Redesigning a nanobody against IscA

The target is the Fe-S cluster assembly iron-binding protein IscA from Clostridiaceae.

Target sequence: MEVKMDQTTYEYVKKKGGKISIDLMIPKGCCGGSMIPNIIFNHPPEKKMFKFHKLTYEDLEIYVDKVMDFRDNMVELKLKKKMLIKDIELPTLQLL

Starting nanobody, numbered sequentially rather than by an antibody scheme: QVQLVESGGGLVQPGGSLRLSCAASGFDFLLSVMNWVRQPPGKGLEWVSGILLLINKTTYADSVEGRFTIIRDNDKKMVYLQMTSLKTEDTAVYYCARESLIGDEEEYDDLDVEGQGTQVTVSS

Predicted starting complex, target first:
């Protein structure tokens, strides 16, 4: 499984501590069925480490839940800015 | 309370087939990720397969892809693991494990591994 990101995304993850973990969630209070990536700027808990892929991009650590599926077995991270909010998007994530 | 009951294990020869069952109760079945994990003799837990129950999306470890199939039955709240072309390295205790999809942002949910597991032994 490979990781891809542009320079802007790389610098953002590095600024946040150089570690990023990704799994799936439905936020509390949302209508059931709206599934989104859950982004955490840290490693997973040790008890769950075995169910995450540990990936490396330069000096970054990228952890991805093994249940998630990505186009071409490649995880792309993309920083998006919406006014005052920054989000990490996953363009290759396949939910259907 | 979360309850997970595994069954269907046994002794088979290499190349054989088995179907494992996981009976689930005590949580919102569809709003969960269900996983099969295994513990080979003298080793730690190894993730085998997972299913996003809400959308019926399945994923597999490379070592089992093409040989194992994870299957849901929403009405019975069951998850199955259909295993074919079994190898000696598939010998392990198999557990089903549950994660809630409902949670708070930027937090991890616990992985529920509540059952006793079911033994699969692949030997000549």
């Amino acid at each position: 499984m490979e990781v891809k990101m542009d320079q802007t995304t790389y610098e953002y993850v590095k600024k946040k501590g150089g570690k990023i973990s990704i799994d799936l969630m439905i936020p509390k209070g949302c209508c059931g069925g709206s599934m989104i990536p859950n982004i955490i700027f840290n490693h997973p808990p040790e008890k769950k480490m075995f169910k995450f892929h540990k990936l490396t991009y330069e000096d970054l650590e990228i952890y991805v839940d093994k249940v998630m599926d990505f186009r071409d077995n490649m995880v792309e991270l993309k920083l998006k800015k919406k006014m005052l909010i920054k989000d990490i998007e996953l363009p290759t994530l396949q939910l259907l | 309370q979360v309850q997970l009951v595994e069954s269907g294990g046994g002794l088979v020869q290499p190349g054989g087939s088995l179907r494992l069952s996981c009976a689930a109760s005590g949580f919102d079945f569809l709003l969960s990720v269900m996983n099969w994990v295994r513990q080979p003799p003298g080793k730690g837990l190894e993730w085998v397969s997972g299913i996003l129950l809400l959308i019926n999306k399945t994923t597999y470890a490379d070592s089992v892809e093409g040989r194992f199939t994870i299957i849901r039955d929403n009405d019975k709240k069951m998850v199955y693991l259909q295993m074919t072309s079994l190898k000696t390295e598939d010998t392990a205790v198999y557990y089903c494990a549950r994660e809630s999809l409902i949670g708070d942002e930027e937090e991890y949910d616990d992985l529920d591994v509540e059952g006793q597991g079911t033994q699969v032994t692949v030997s000549s």

All structures and outcomes here are computed predictions, not measurements, and real binding may differ.

1. Does swapping the nanobody's Gly103 to Asp weaken or strengthen its predicted grip on the target? Result: It weakens it. The glycine's backbone hydrogen-bonds to the backbone of target Ile26 and Lys28, but with aspartate the model cannot place the binder reliably. An added negative charge may be unwelcome near target Asp23, though no dependable structure confirms this. The starting design remains the baseline.

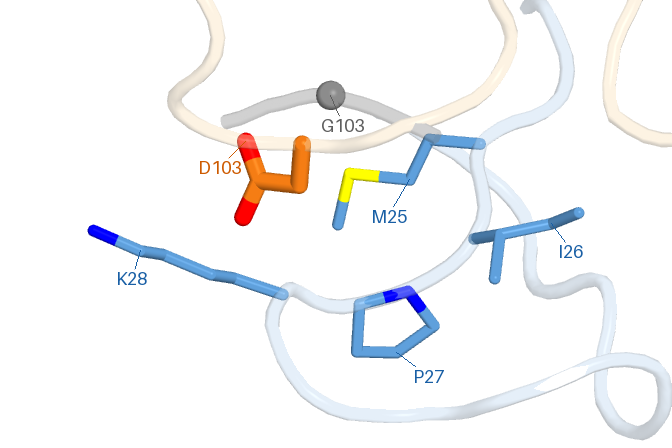
Gly103 to Asp, with the old residue in gray, the new one in orange, and target Met25, Ile26, Pro27 and Lys28 in blue. Dashes in these pictures mark polar contacts in a single prediction; the text goes by what most predictions agree on, which may be fewer bonds.

2. In the model, does Gly103 to Arg tighten or loosen the complex? Result: It tightens it. Arginine keeps the backbone bonds to target Ile26 and Lys28, while adding a salt bridge to target Asp23, a hydrogen bond to the backbone of target Leu24 and contact with target Met25. The reach and charge of this side chain apparently outweigh the loss of binder Asp104's salt bridge to target Lys28. Arg103 joins the baseline.

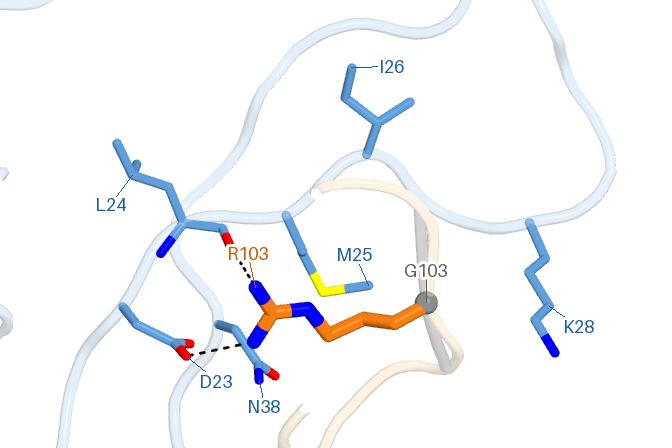
Gly103 to Arg, with target Asp23, Leu24, Met25, Ile26 and Lys28.

3. Is predicted binding preserved with Lys57 to Tyr and Glu107 to Phe? Result: No, it is greatly reduced. Tyrosine still touches target Asp69, but offers a neutral hydrogen bond in place of lysine's salt bridge, and the bond to the backbone of target Leu96 disappears. Phenylalanine loses position 107's backbone bond to target Asn38 and finds no lasting partner. Either swap could be responsible, and neither is kept.

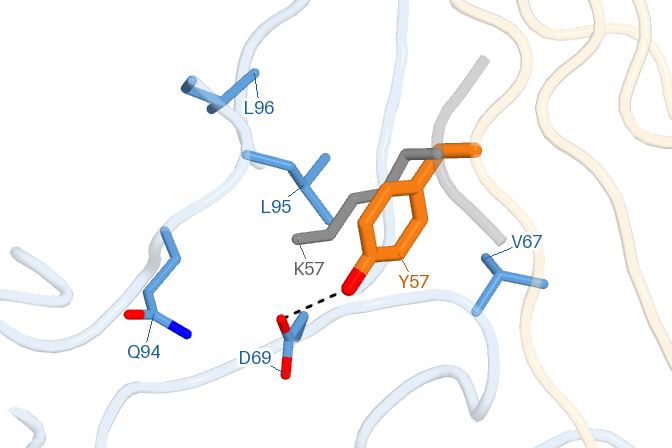
Lys57 to Tyr, with target Val67, Asp69, Leu95 and Leu96.

4. Where does Arg103 to Tyr land relative to the baseline in predicted binding? Result: Far below it. The ring lies against target Met25 and Asn38, and the backbone bond to target Ile26 survives. Gone are the salt bridge to target Asp23 and the hydrogen bonds to the backbone of target Leu24 and Lys28. Bulk alone seems a poor substitute for arginine's charge and hydrogen-bond donors, so Arg103 stays.

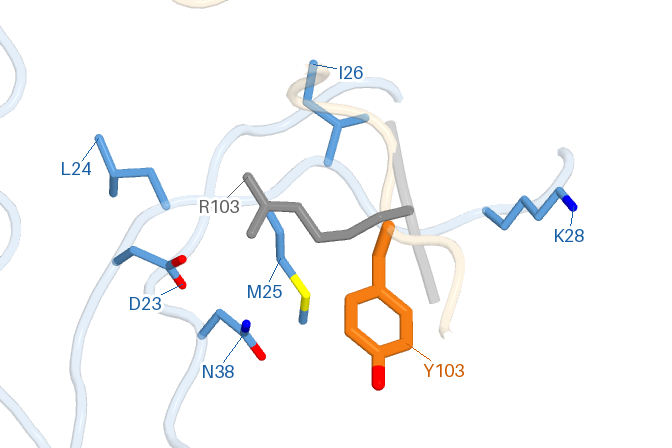
Arg103 to Tyr, with target Asp23, Leu24, Met25, Lys28 and Asn38.

5. True or false: Arg103 to Gly with Glu106 to Asn makes a weaker predicted binder. Result: True, it becomes weaker. Asparagine keeps the backbone bond to target Asn38 and adds a hydrogen bond to the backbone of target Ile39. Glycine, however, gives up arginine's contacts with target Asp23, Leu24 and Met25. Given round 2, that loss is the likelier cause, and the baseline stands.

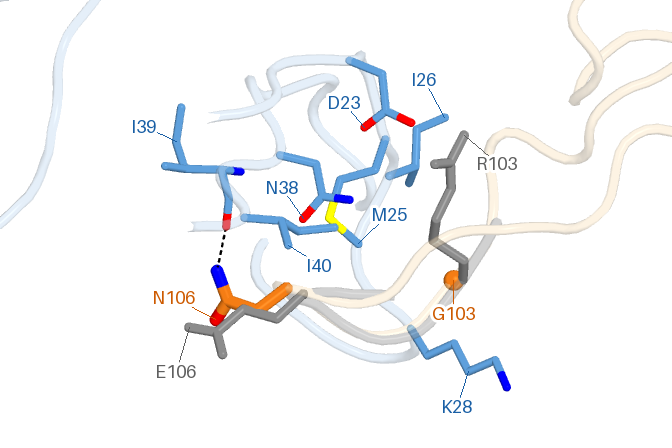
Arg103 to Gly and Glu106 to Asn, with target Asp23, Met25, Asn38 and Ile39.

6. What do Lys57 to Arg and Leu101 to Trp do to predicted binding? Result: They weaken it sharply. In the baseline, the lysine pairs with target Asp69 and the leucine nestles against target Leu24 and Ile26. The variant yields no trustworthy arrangement of the complex. Since arginine preserves the charge, crowding by tryptophan is a reasonable guess, but this round cannot separate the swaps. Both are dropped.

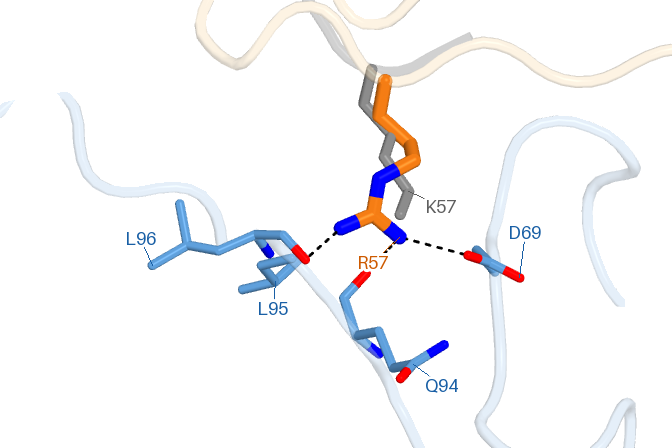
Lys57 to Arg, with target Asp69, Gln94, Leu95 and Leu96.

7. Does Leu101 to Ile weaken or strengthen the modelled grip? Result: It weakens it greatly. Isoleucine retains the contact and backbone bond with target Ile26, but touches target Met25 instead of Leu24. Binder Lys57 also loses its bond to target Leu96. These isomers differ only in where they branch, which suggests a site sensitive to shape, although the modest contact changes hardly explain so large a drop. Leu101 stays.

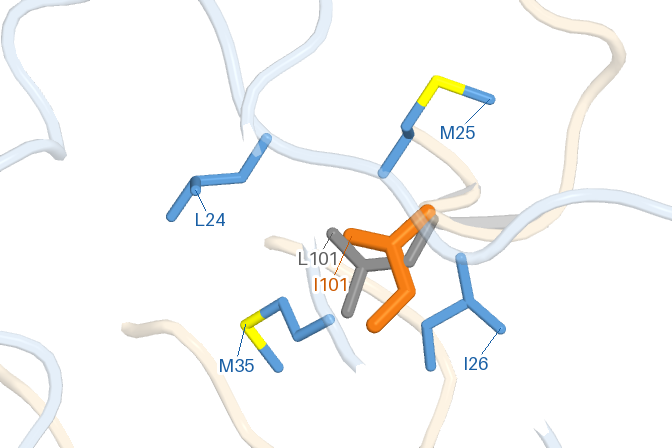
Leu101 to Ile, with target Leu24, Met25, Ile26 and Met35.

8. In the model, does Leu111 to Glu tighten or loosen the complex? Result: It loosens it considerably. Leucine rests against target Phe50 and Lys51, whereas glutamate holds on to nothing, despite that lysine's opposite charge. Binder Trp47 and Glu99 also stop packing against target Lys51. This patch probably needs nonpolar cover for its aromatic ring and the lysine's carbon chain, and the baseline keeps Leu111.

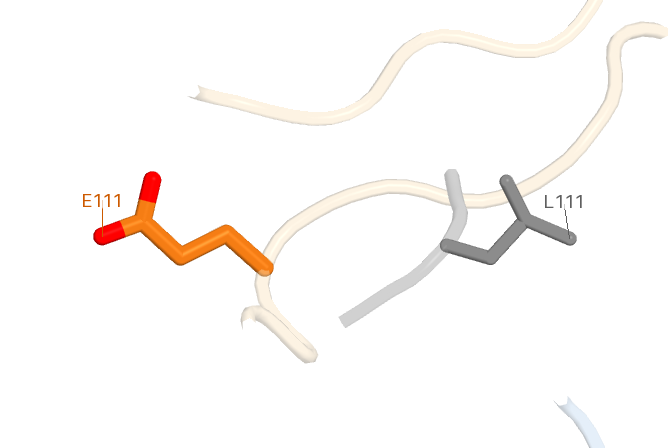
Leu111 to Glu, with the old binder laid onto the new pose and no target residue near enough to draw.

9. Is predicted binding preserved with Leu52 to Met and Ile55 to Trp? Result: No, it falls steeply. Methionine keeps leucine's contacts with target Leu24 and Met35 but loses target Val67. Tryptophan meets target Met35, where isoleucine met target Leu95, and binder Leu101 slips off target Leu24. Together the swaps appear to disturb a fitted hydrophobic cluster, even though both are nonpolar. Neither carries forward.

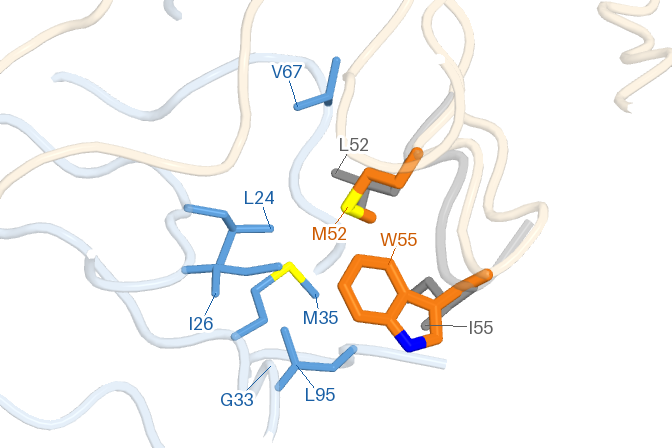
Leu52 to Met and Ile55 to Trp, with target Leu24, Met35, Val67 and Leu95.

10. Where does Leu101 to Met land against the baseline in the predictions? Result: Below it. Methionine keeps leucine's contacts and also reaches target Met25 and Met35. Elsewhere, though, binder Arg103 loses its backbone bond to target Lys28, binder Glu105 leaves target Met25, and binder Lys57 lets go of target Leu96. The extra local contact may come at the expense of the surrounding fit. Leucine remains.

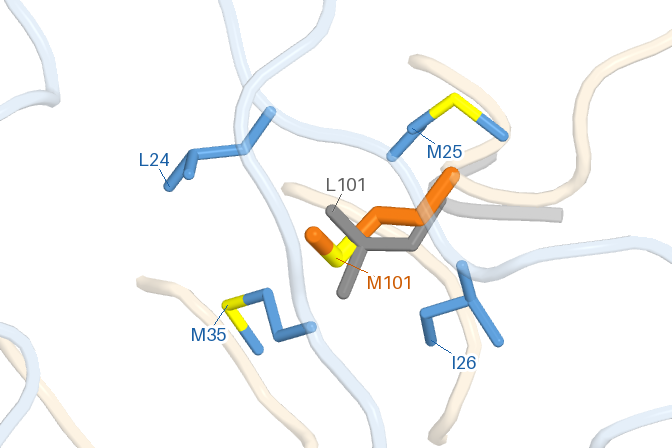
Leu101 to Met, with target Leu24, Met25, Ile26 and Met35.

11. True or false: Ile55 to Val with Leu101 to Asn weakens predicted binding. Result: True, and by a wide margin. The baseline's isoleucine touches target Leu95 and its leucine touches target Leu24 and Ile26, but the variant's placement is too uncertain to read contacts from. A polar amide plausibly suits that greasy patch poorly, though the shorter valine may also contribute. Both swaps are set aside.

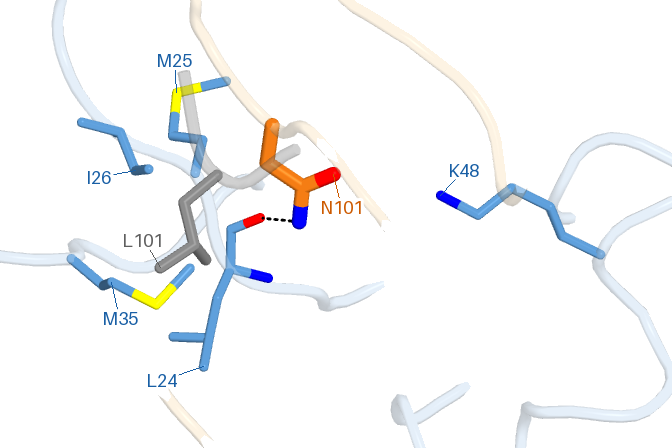
Leu101 to Asn, with target Leu24, Met25, Ile26 and Met35.

12. What do Ile55 to Thr and Tyr108 to Phe do to modelled binding? Result: They weaken it. Position 55 trades target Leu95 for Leu96. Phenylalanine stays against target Ile40, Pro44, Pro45 and Phe52, but lacks tyrosine's hydrogen bond to target Ser21 and its contact with target Asp23. Binder Val37 and Leu45 also come away from target Phe50. The cost cannot be assigned to either swap, and the baseline is unchanged.

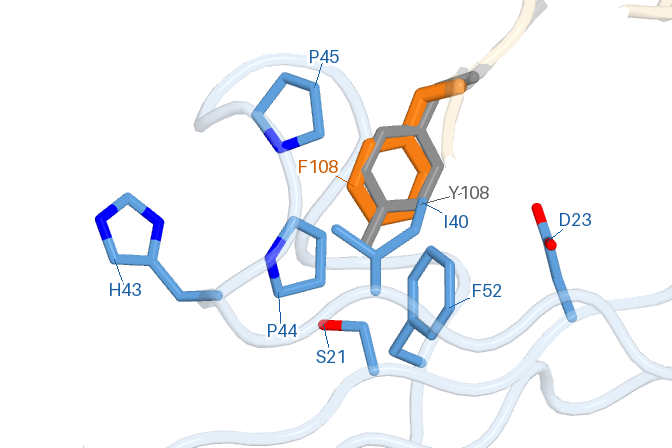
Tyr108 to Phe, with target Ser21, Asp23, Ile40, Pro44, Pro45 and Phe52.

13. Do Leu54 to Trp and Tyr108 to Lys weaken or strengthen the predicted grip? Result: They weaken it. Leucine only grazes target Ile26 and Met35, and tryptophan settles against target Gly32. Lysine abandons the pocket that tyrosine fills around target Ile40, Pro44 and Pro45. New salt bridges, from binder Asp109 to target Lys48 and binder Asp110 to target Lys47, apparently fail to compensate. Neither swap is kept.

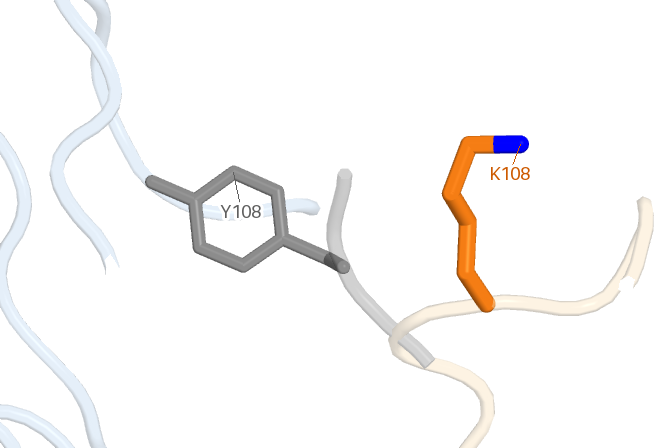
Tyr108 to Lys, with the old binder overlaid on the new pose and no target residue within drawing range.

14. In the model, does Asp104 to Ile tighten or loosen the complex? Result: Neither; it holds about as well as before. Aspartate leans on target Lys28, while isoleucine merely brushes target Met25 and Lys28. That an acid can give way to a hydrocarbon with so little effect suggests this side chain contributes little. With no clear gain, the baseline keeps Asp104.

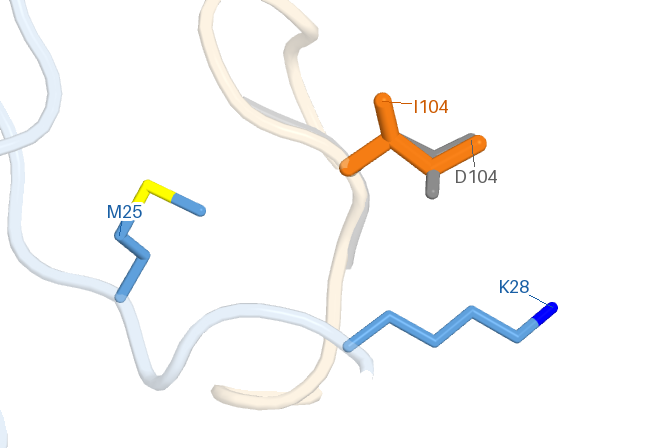
Asp104 to Ile, with target Met25 and Lys28.

15. Is predicted binding preserved with Gly50 to Ala and Tyr108 to Glu? Result: No, it is much reduced. Alanine, like glycine, only skims target Val67, while glutamate keeps none of tyrosine's pocket contacts. A charge probably fits that largely nonpolar pocket badly. Alanine may not be harmless either, since binder Val33 loses target Val67 and binder Leu52 loses target Leu24. The baseline stands.

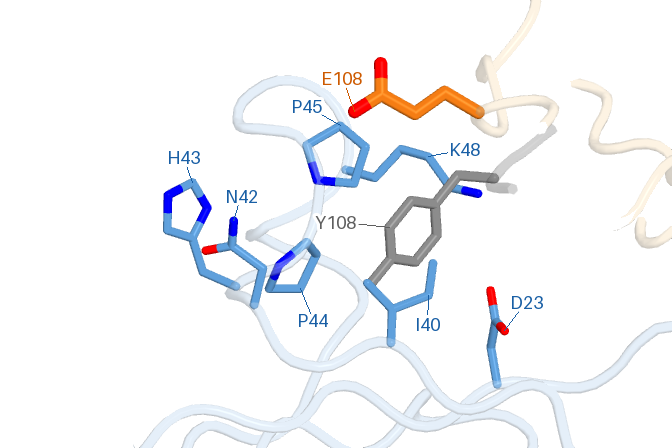
Tyr108 to Glu, with target Asp23, Ile40, His43, Pro44 and Pro45.

16. Where does the model put Leu101 to Glu with Asp110 to Ser relative to the baseline? Result: Far below it. The original aspartate has no stable partner, whereas the leucine sits against target Leu24 and Ile26. No reliable complex emerges for the variant, so the explanation is tentative: burying a charge at position 101 looks costlier than trimming position 110. Both swaps are dropped.

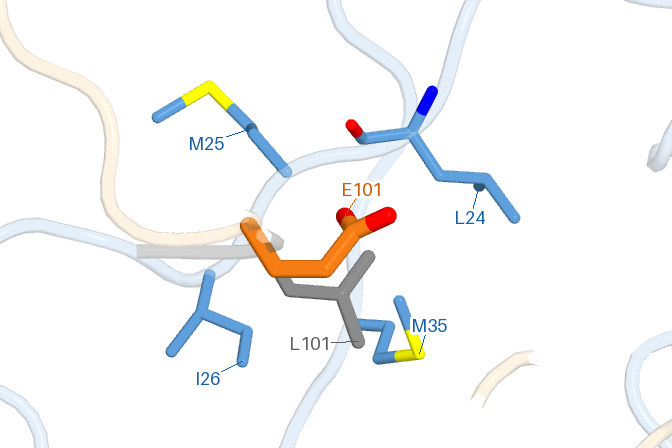
Leu101 to Glu, with target Leu24, Met25, Ile26 and Met35.

17. True or false: Glu106 to Asn with Glu107 to Thr makes a weaker predicted binder. Result: False, it becomes stronger. Both positions keep their backbone bonds to target Asn38, and asparagine adds the bond to the backbone of target Ile39 seen in round 5, now with binder Arg103 present. Removing negative charge from this acidic loop may also help. Their separate shares are unknown, and both swaps enter the baseline.

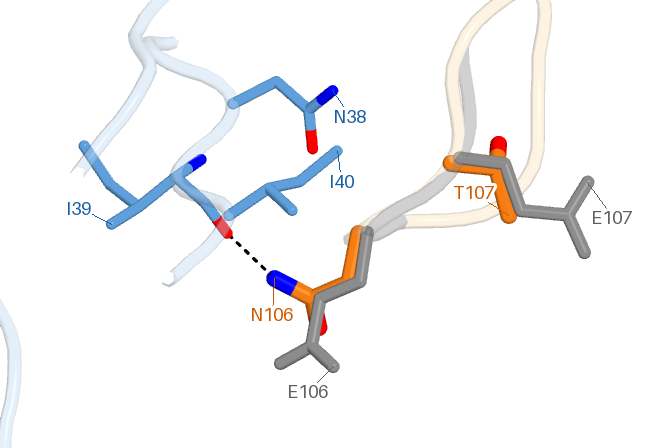
Glu106 to Asn and Glu107 to Thr, with target Asn38, Ile39 and Ile40.

18. What do Tyr108 to Phe and Asp109 to Ser do to predicted binding? Result: They strengthen it. In this baseline, tyrosine hydrogen-bonds to target Ser21 and touches target Ile40, Pro44 and Pro45. Phenylalanine forfeits the bond but extends that packing to target Ser21, His43 and Phe52. Serine keeps the backbone bond to target Lys48 and adds a side-chain bond to it, while binder Glu99 no longer sits close to the like-charged target Asp23. Phe108 also appears in the less favored variant of round 12, so its companions seem to matter. Both swaps are kept.

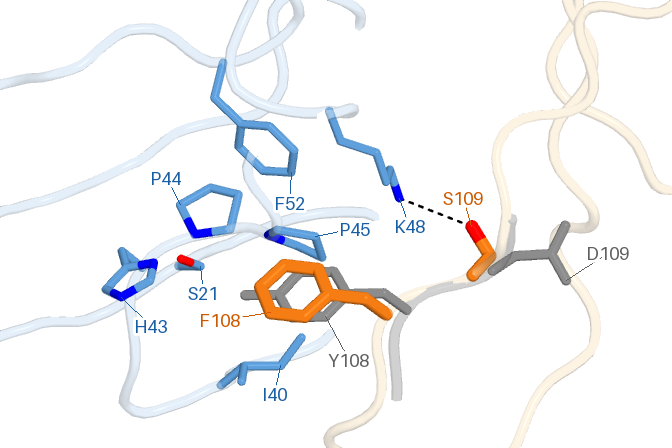
Tyr108 to Phe and Asp109 to Ser, with target Ser21, Ile40, His43, Pro44, Pro45, Lys48 and Phe52.

The best design overall combines Gly103 to Arg, Glu106 to Asn, Glu107 to Thr, Tyr108 to Phe and Asp109 to Ser. It is predicted to bind far better than the start, and its interface is modelled with confidence.

Final nanobody: QVQLVESGGGLVQPGGSLRLSCAASGFDFLLSVMNWVRQPPGKGLEWVSGILLLINKTTYADSVEGRFTIIRDNDKKMVYLQMTSLKTEDTAVYYCARESLIRDENTFSDLDVEGQGTQVTVSS

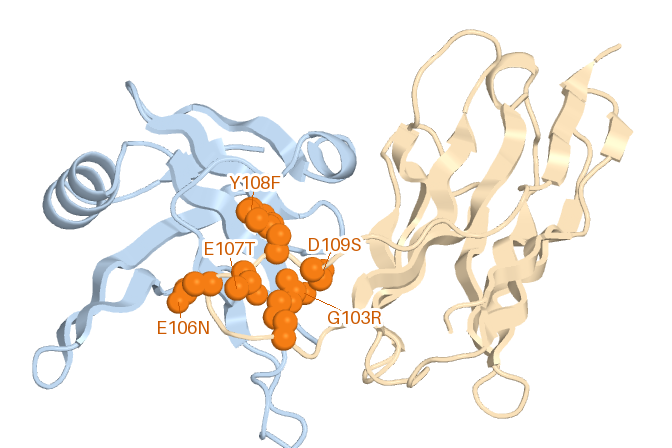
The whole final complex, with the target in pale blue, the binder in pale orange and the side chains that differ from the start as orange spheres.

So what does IscA want from a binder? The predictions favor a long loop that pairs its backbone with target Ile26 and Lys28 and anchors itself with well-fitted side chains. Arginine at binder position 103 is the only gain shown by a lone swap, probably because it reaches target Asp23 and Leu24. Position 101 prefers leucine, even over isoleucine and methionine. Position 108 does best with an aromatic ring against target Ile40, Pro44, Pro45 and Phe52. Small, neutral, polar residues are favored at binder positions 106, 107 and 109, though that evidence comes from paired swaps, and position 104 appears tolerant.

Around that core, the predictions favor keeping binder Leu111 against target Phe50 and Lys51. Paired swaps also support keeping binder Leu52 and Ile55 in their hydrophobic cluster and binder Lys57 opposite target Asp69. The changes to avoid, on this modelled evidence, are acids at binder positions 103 and 111, charges in place of the nonpolar anchors at 101 and 108, and added bulk where the surfaces already fit.